Student: One histidine on this target, the group 1 truncated hemoglobin from Shimazuella, touches two loops of our nanobody binder. How is the interface arranged around it?

The target sequence: MEDESIYDSFGGEKTIAAIVHEFHHLLVTDEKLAHYFQDVNLNHLRIGQMTLLIIYLFGGPNRYHGKNMREIHKGLYISSEAYERAVTHFKKAMKKYNTPIRLMAKVEALLRGVKPHIVMK

The starting nanobody: QVQLVESGGGSVQAGGSLRLSCAASGQTSRLYGLGWFRQAPGKEREGVAALVRYLGTTYYADSVKGRFTVSLDNAKNTVYLQMNSLKPEDTALYYCAAASRLSSPDRPFGNFDYWGQGTQVTVSA

Folding the sequences together gives this model.
């Protein structure tokens, strides 16, 4: 019995990159989250780094060499509510790209496991 | 499957240092936790140090905090335990362990699924 990584379940990086691009769009256009993304000149760099980080988090190739997830979010004081809004946007992005429901559930469970490491309490 | 192979154990006098290594092979892309446990004769196995892969967070048992450091070399799929200022009470069989699920910060040593065979560390007075 083979237990696939989330990365392998997406069939590689192409679909993940598309999802992350949509996710970033949803984040920067959400009025309650937009203040985290004020410098629009960084959008292209942010999308690229976010894609590499998500690919790695999903068990794919490690091409990401920046700060880890906790360090990236340190000092941002992300509330539980803001985190849940971000998860909702990621789910919307996955739905746009026809992600199977079981795979969406695996991703949501992973993101819920990450939350306590990101959100300051 | 996942295989974990420890090395670097041995004998050292109190105050000395050792560095343990654990090479992970197999389906390592599913591992979200890497860490070290130890078991002294007649005692229960206890968590020593853990690293949450992908997130970079580390946890330590109170008894080793400040003396031991866990780290990961992603390119080699190798986790290390640097043990400094060793004491006789650190004498134990040290196990490398891995987890397929993220641990809670409240229970950093829970949910480890894969285990190495162990490497002996002996610290003499």
């Amino acid at each position: 019995m083979e237990d696939e990584s989330i990365y392998d379940s997406f069939g590689g990086e192409k679909t993940i990159a598309a999802i992350v691009h949509e996710f970033h769009h949803l984040l920067v256009t959400d009025e309650k989250l937009a203040h985290y993304f004020q410098d629009v000149n960084l959008n292209h760099l942010r999308i690229g780094q976010m894609t590499l980080l998500i690919i790695y988090l999903f068990g794919g190739p490690n091409r990401y060499h920046g700060k880890n997830m906790r360090e990236i979010h340190k000092g941002l004081y992300i509330s539980s509510e803001a985190y849940e809004r971000a998860v909702t946007h990621f789910k919307k992005a996955m739905k746009k790209y026809n992600t199977p429901i079981r795979l969406m559930a695996k991703v949501e469970a992973l993101l819920r496991g990450v939350k306590p490491h990101i959100v300051m309490k | 499957q996942v295989q974990l192979v420890e090395s670097g154990g041995g004998s050292v006098q109190a105050g000395g240092s050792l560095r343990l290594s654990c090479a992970a092979s197999g389906q390592t892309s599913r591992l979200y936790g890497l860490g070290w446990f130890r078991q002294a004769p007649g005692k229960e196995r206890e968590g020593v140090a853990a690293l949450v892969r992908y997130l970079g967070t580390t946890y330590y048992a109170d008894s080793v905090k400040g003396r031991f450091t866990v780290s990961l070399d992603n390119a080699k799929n190798t986790v290390y335990l640097q043990m400094n200022s060793l004491k006789p009470e650190d004498t134990a069989l040290y196990y490398c362990a891995a987890a397929s699920r993220l641990s809670s910060p409240d229970r950093p040593f829970g949910n480890f699924d894969y285990w190495g065979q162990g490497t002996q560390v002996t610290v003499s007075a």

Tutor: That is His117, numbering each chain sequentially rather than by an antibody scheme. It meets the binder's Val52 and Leu55 in CDR2, and Ser103 and Pro105 in CDR3. CDR1 reaches the target's acidic N-terminus and its Leu57, Gly59 and Leu110. All structures and outcomes here are computed predictions, untested by experiment.

Student: What do the binder mutations L55F and G56E do?

Tutor: Together they are predicted to stabilize the complex, making this variant the current lead. Phe55 keeps leucine's packing against target Met69, Val114 and His117, adds Arg70, and shifts its backbone hydrogen bond from Asn68 to Arg70. Glu56 packs and hydrogen bonds with target Asn68, which glycine only grazes. Either larger side chain could be responsible.

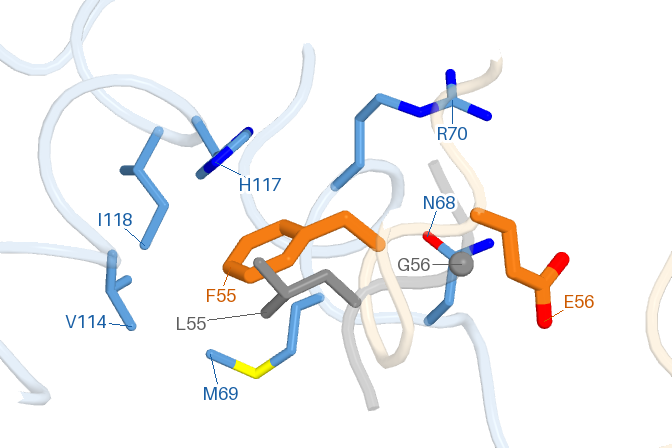
L55F and G56E near target Asn68, Met69, Arg70 and His117, with old side chains gray, new ones orange and target residues blue. The close-ups each come from a single predicted structure, whose polar contacts are dashed; the text follows the consensus of the predictions, so the two can differ.

Student: And adding S29F and Y54F?

Tutor: This pair is also predicted to stabilize the complex, and both mutations carry forward. In CDR1, Ser29 touches only target Gly59, whereas Phe29 also covers Glu4 and Ser5. Phe54 in CDR2 gives up tyrosine's hydrogen bond to the target's Tyr56 backbone but still rests against Tyr56 and Leu57. Broader packing may outweigh that lost bond.

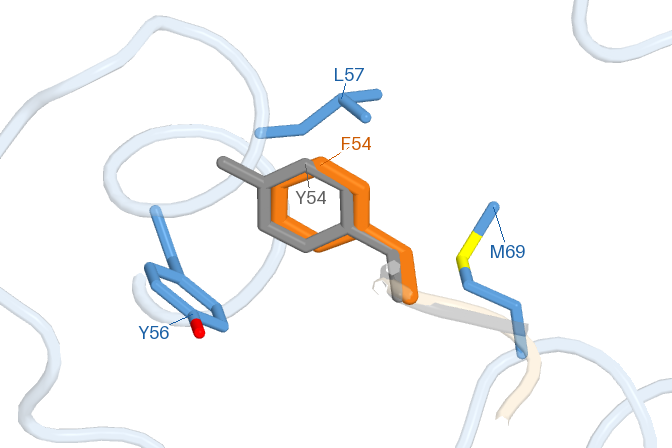
Y54F beside target Tyr56, Leu57 and Met69.

Student: What about Y32M with F55N?

Tutor: They are predicted to destabilize the complex greatly, and no reliable pose emerges. In the current lead, Tyr32 in CDR1 bonds to the target's Leu57 backbone and touches Leu110. Methionine lacks that hydroxyl, while small, polar asparagine probably suits Phe55's largely hydrophobic surroundings poorly.

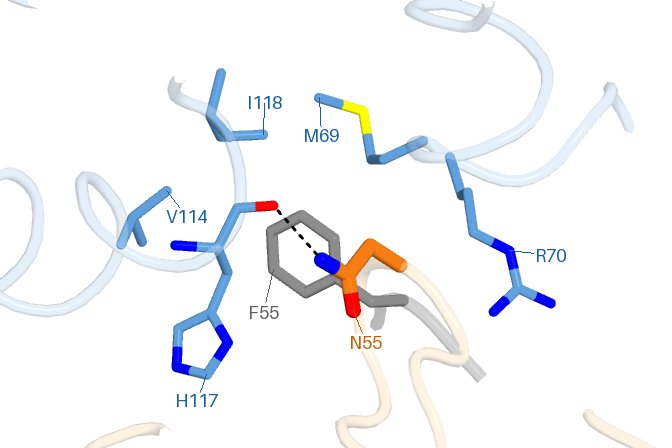
F55N with target Met69, Arg70, His117 and Ile118.

Student: How do F29D and R53G fare?

Tutor: Strong destabilization is predicted, with the binder's placement uncertain. Aspartate would replace a packed ring with a negative charge near target Asp3 and Glu4. Arg53 only brushes target Tyr56, but glycine might loosen CDR2.

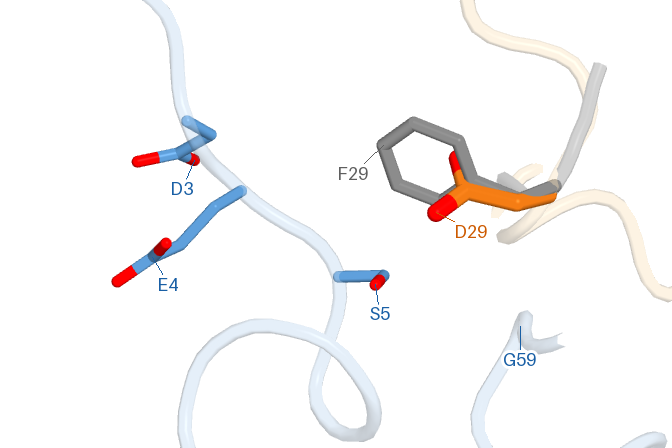
F29D, overlaid on the earlier design's pose, near target Asp3, Glu4, Ser5 and Gly59.

Student: Suppose we take F55W and P105A?

Tutor: That variant is predicted to destabilize the complex sharply. Trp55 keeps phenylalanine's contacts and adds a hydrogen bond to the target's His117 backbone. However, Ala105 loses proline's packing against target Pro116 and His117, and binder Glu56 lets go of target Asn68. One extra bond apparently cannot compensate.

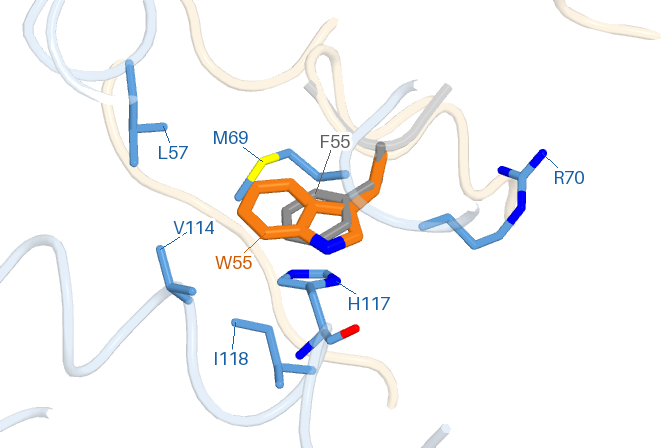
F55W among target Met69, Arg70, Val114 and His117.

Student: What happens with R53Y and E56A?

Tutor: The complex is predicted to become much less stable. Tyr53, like arginine, hardly reaches target Tyr56, while Ala56 gives up glutamate's bond and packing with target Asn68. Binder Phe54 also loses its backbone bond to target Met69, among other shifts. Those lost polar links may explain it.

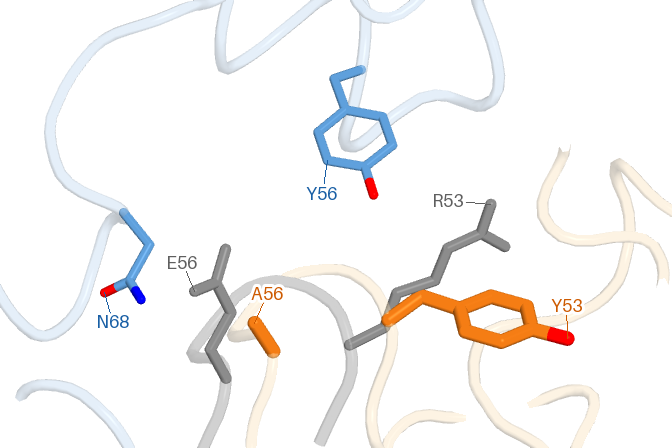
R53Y and E56A beside target Tyr56 and Asn68.

Student: And F54P with P105L?

Tutor: These are predicted to destabilize the complex severely, leaving no trustworthy pose. Proline at 54 removes the ring lying against target Tyr56 and Leu57, and could distort the backbone that pairs with Met69. Leucine at 105 may fit target Pro116 and His117 less neatly than compact proline.

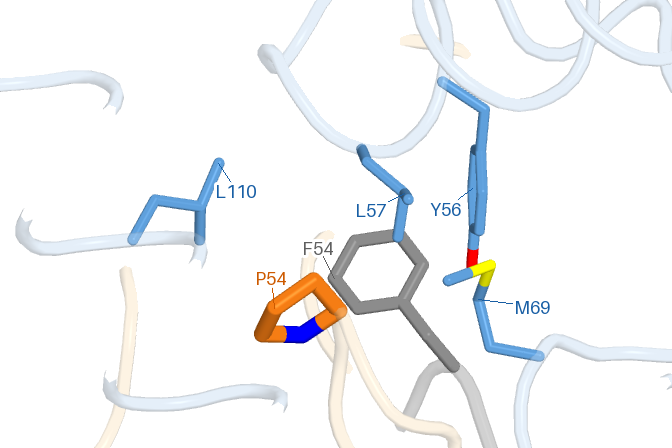
F54P with target Tyr56, Leu57 and Met69.

Student: What comes of V52W and R53D?

Tutor: Heavy destabilization is predicted, without a dependable structure to inspect. Val52 sits against target His117, where tryptophan may be too bulky. Asp53 also reverses a charge in CDR2, so the cause stays open.

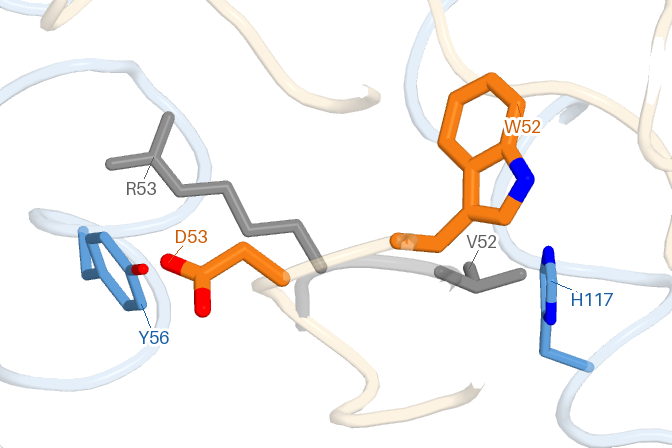
V52W and R53D near target Tyr56 and His117.

Student: How about R30K and L102F?

Tutor: They are predicted to stabilize the complex, and this variant becomes the current lead. Lys30 in CDR1 preserves arginine's salt bridge to target Asp3. In CDR3, Leu102 touches target Gly113 and Val114, while Phe102 also reaches Leu57, Leu110 and His117. The ring plausibly fills this hydrophobic patch better, though its effect is not isolated.

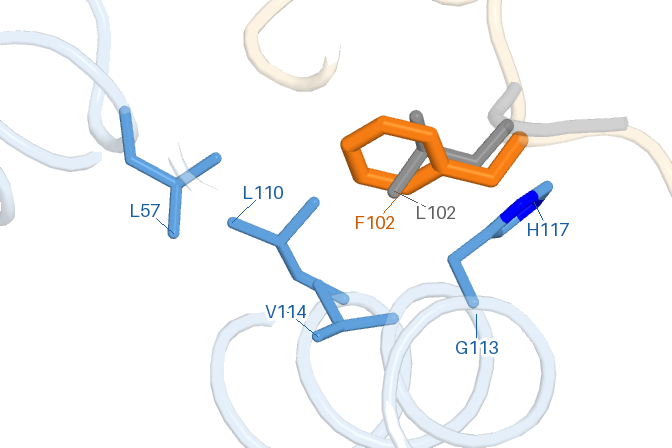
L102F among target Leu57, Leu110, Gly113, Val114 and His117.

Student: What do F55Y and F102E do?

Tutor: They are predicted to destabilize the complex greatly, and the pose is unresolved. Glu102 would put a charge into that same hydrophobic patch, which is usually costly. Tyr55 would add a hydroxyl near target Met69 and Ile118, perhaps without a bonding partner.

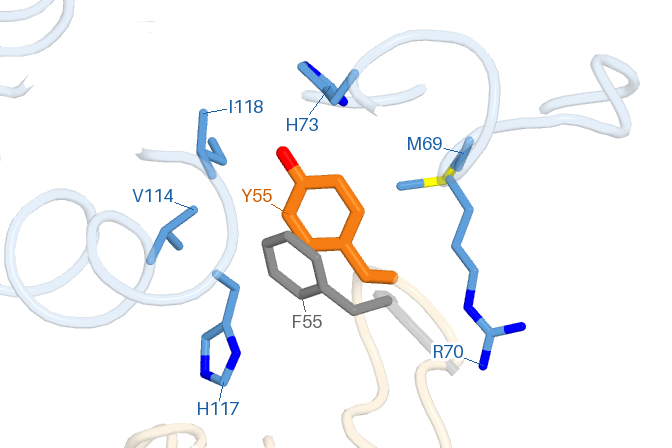
F55Y with target Met69, Arg70, His73 and His117.

Student: And Y32W with T57S?

Tutor: A large loss of stability is predicted. Trp32 lies against target Tyr56 and Leu57, but lacks tyrosine's bond to the Leu57 backbone and its Leu110 contact. Binder Phe54 and framework Asn74 lose hydrogen bonds too, suggesting that the bigger ring shifts the fit. In CDR2, Ser57 merely skims target Arg70, as threonine does.

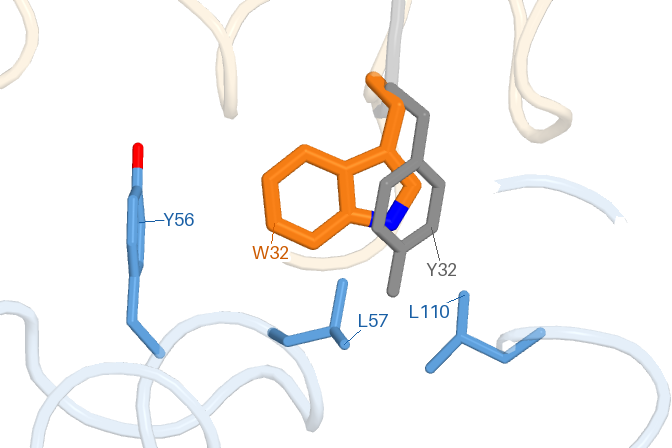
Y32W beside target Tyr56, Leu57 and Leu110.

Student: Where do F29W and S103Q take us?

Tutor: They are predicted to destabilize the complex. Trp29 adds target Asp3 to phenylalanine's contacts, and Gln103 keeps serine's backbone bond to target His117. Yet binder residues 54, 55 and 56 each lose a hydrogen bond, so the added bulk may displace CDR2.

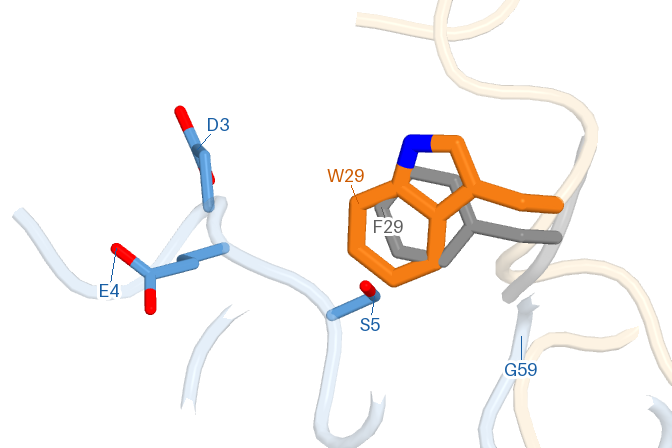
F29W near target Asp3, Glu4, Ser5 and Gly59.

Student: What about T57V and Y59K?

Tutor: This CDR2 pair is predicted to destabilize the complex strongly. Val57 packs against target Arg70, which threonine only skims, while Lys59 loses tyrosine's faint touch on target His117. Binder Phe54 stops packing against target Met69, but these small changes do not explain so large an effect.

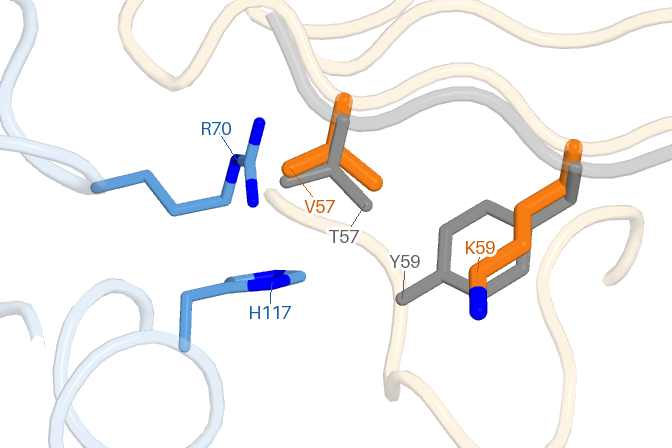
T57V and Y59K beside target Arg70 and His117.

Student: How does Y32K with S103R turn out?

Tutor: The predicted complex is far less stable. Lys32 loses tyrosine's bond to the target's Leu57 backbone and scarcely reaches Leu110; a charge probably suits those leucines poorly. Arg103 retains the backbone bond to target His117, while binder Glu56 loses target Asn68.

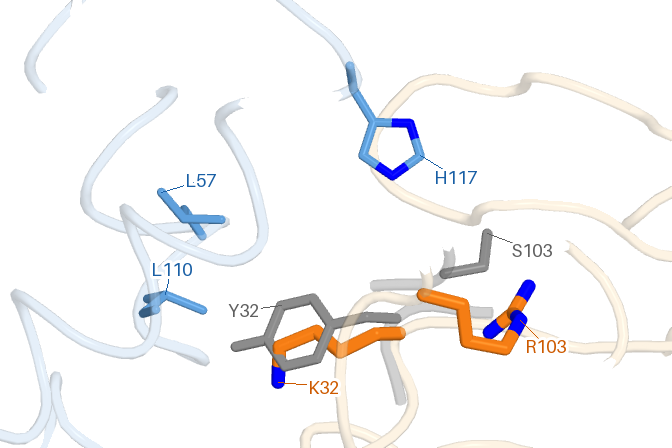
Y32K and S103R with target Leu57, Leu110 and His117.

Student: And F29Y together with F55W?

Tutor: They are predicted to destabilize the complex greatly. Tyr29 trades packing against target Glu4 for a bond to the Asp3 backbone. Trp55 again bonds to the target's His117 backbone, while binder Phe54 loses its packing against target Met69. The contacts offer no clear cause, although both Trp55 variants fare badly.

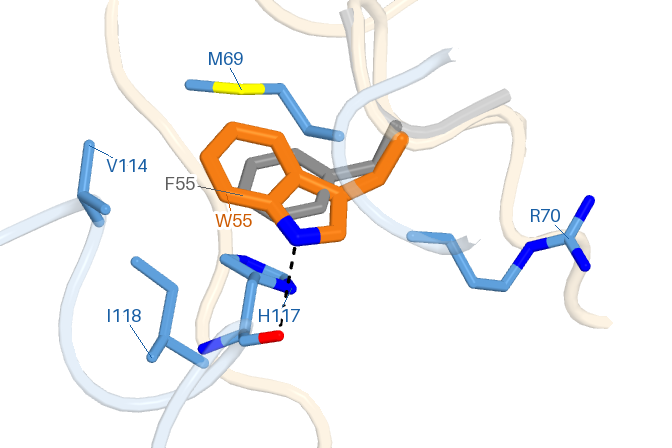
F55W beside target Met69, Arg70, His117 and Ile118.

Student: What follows from R53L and S103G?

Tutor: Destabilization is predicted. Leu53 remains as marginal to target Tyr56 as arginine, and Gly103 keeps the backbone bond to target His117. However, binder Phe102 slips off that histidine and Glu56 loses its bond to target Asn68. Glycine may make CDR3 too flexible.

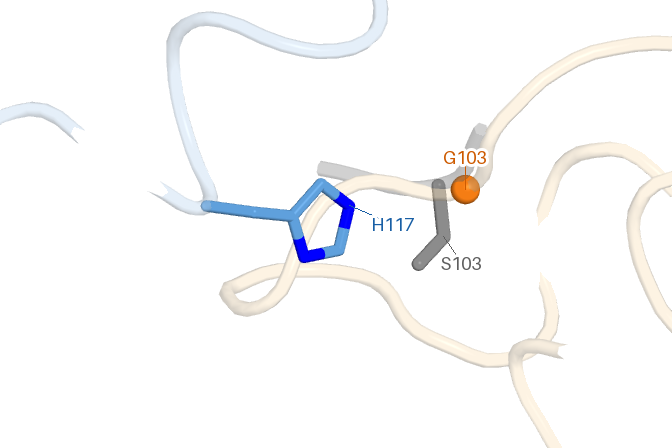
S103G next to target His117.

Student: And F102L with P105A?

Tutor: The pair is predicted to destabilize the complex sharply. Leu102 retreats to target Gly113 and Val114, and Ala105 loses proline's contacts with target Pro116 and His117. Both mutations strip CDR3 packing from the histidine, a likely reason.

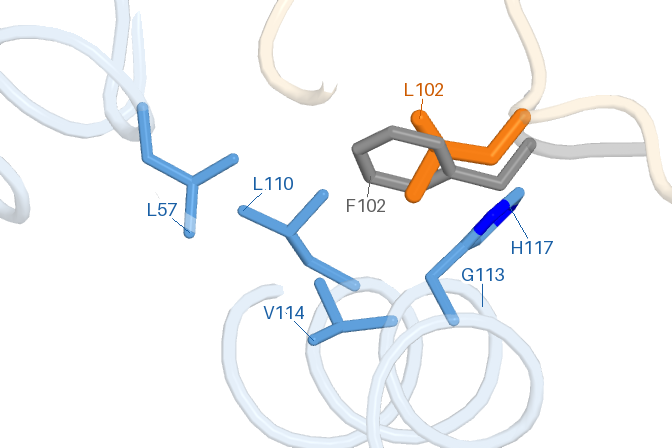
F102L among target Leu57, Leu110, Gly113, Val114 and His117.

Student: Which design is best overall?

Tutor: The current lead, carrying S29F, R30K, Y54F, L55F, G56E and L102F. It is predicted to form a much more stable complex than the starting nanobody, with a confidently modelled interface.

Its sequence: QVQLVESGGGSVQAGGSLRLSCAASGQTFKLYGLGWFRQAPGKEREGVAALVRFFETTYYADSVKGRFTVSLDNAKNTVYLQMNSLKPEDTALYYCAAASRFSSPDRPFGNFDYWGQGTQVTVSA

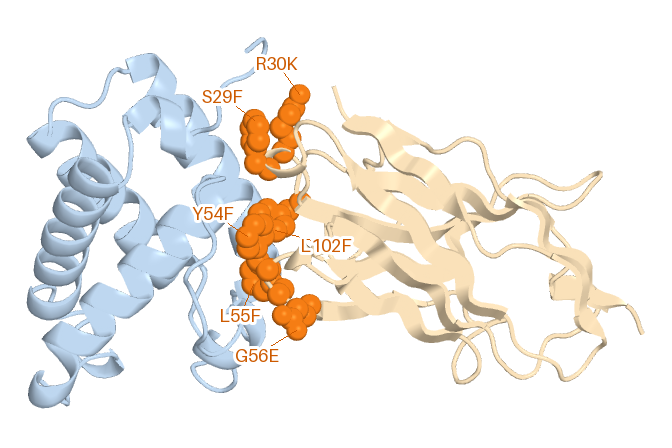
The whole final complex, with the target pale blue, the binder pale orange and side chains that differ from the start as orange spheres.

Student: So what does this target want from a binder?

Tutor: The predictions favor surrounding target His117 with nonpolar side chains: phenylalanines at binder positions 55 and 102, with compact Val52 and Pro105. Binder Phe54 covers target Tyr56 and Leu57, and Phe29 covers Glu4, Ser5 and Gly59. They also favor polar links from binder to target: Tyr32 to the Leu57 backbone, Glu56 to Asn68, Asn74 to Tyr56, the Ser103 backbone to His117, and a positive residue at 30 to Asp3.

Because the mutations come in pairs, individual preferences remain inferences. With that caution, the predictions disfavor charges at binder positions 29, 32 and 102, tryptophan at 29, 32, 52 and 55, replacing Pro105, and gaining local contacts at the expense of CDR2's hydrogen bonds to target Asn68, Met69 and Arg70.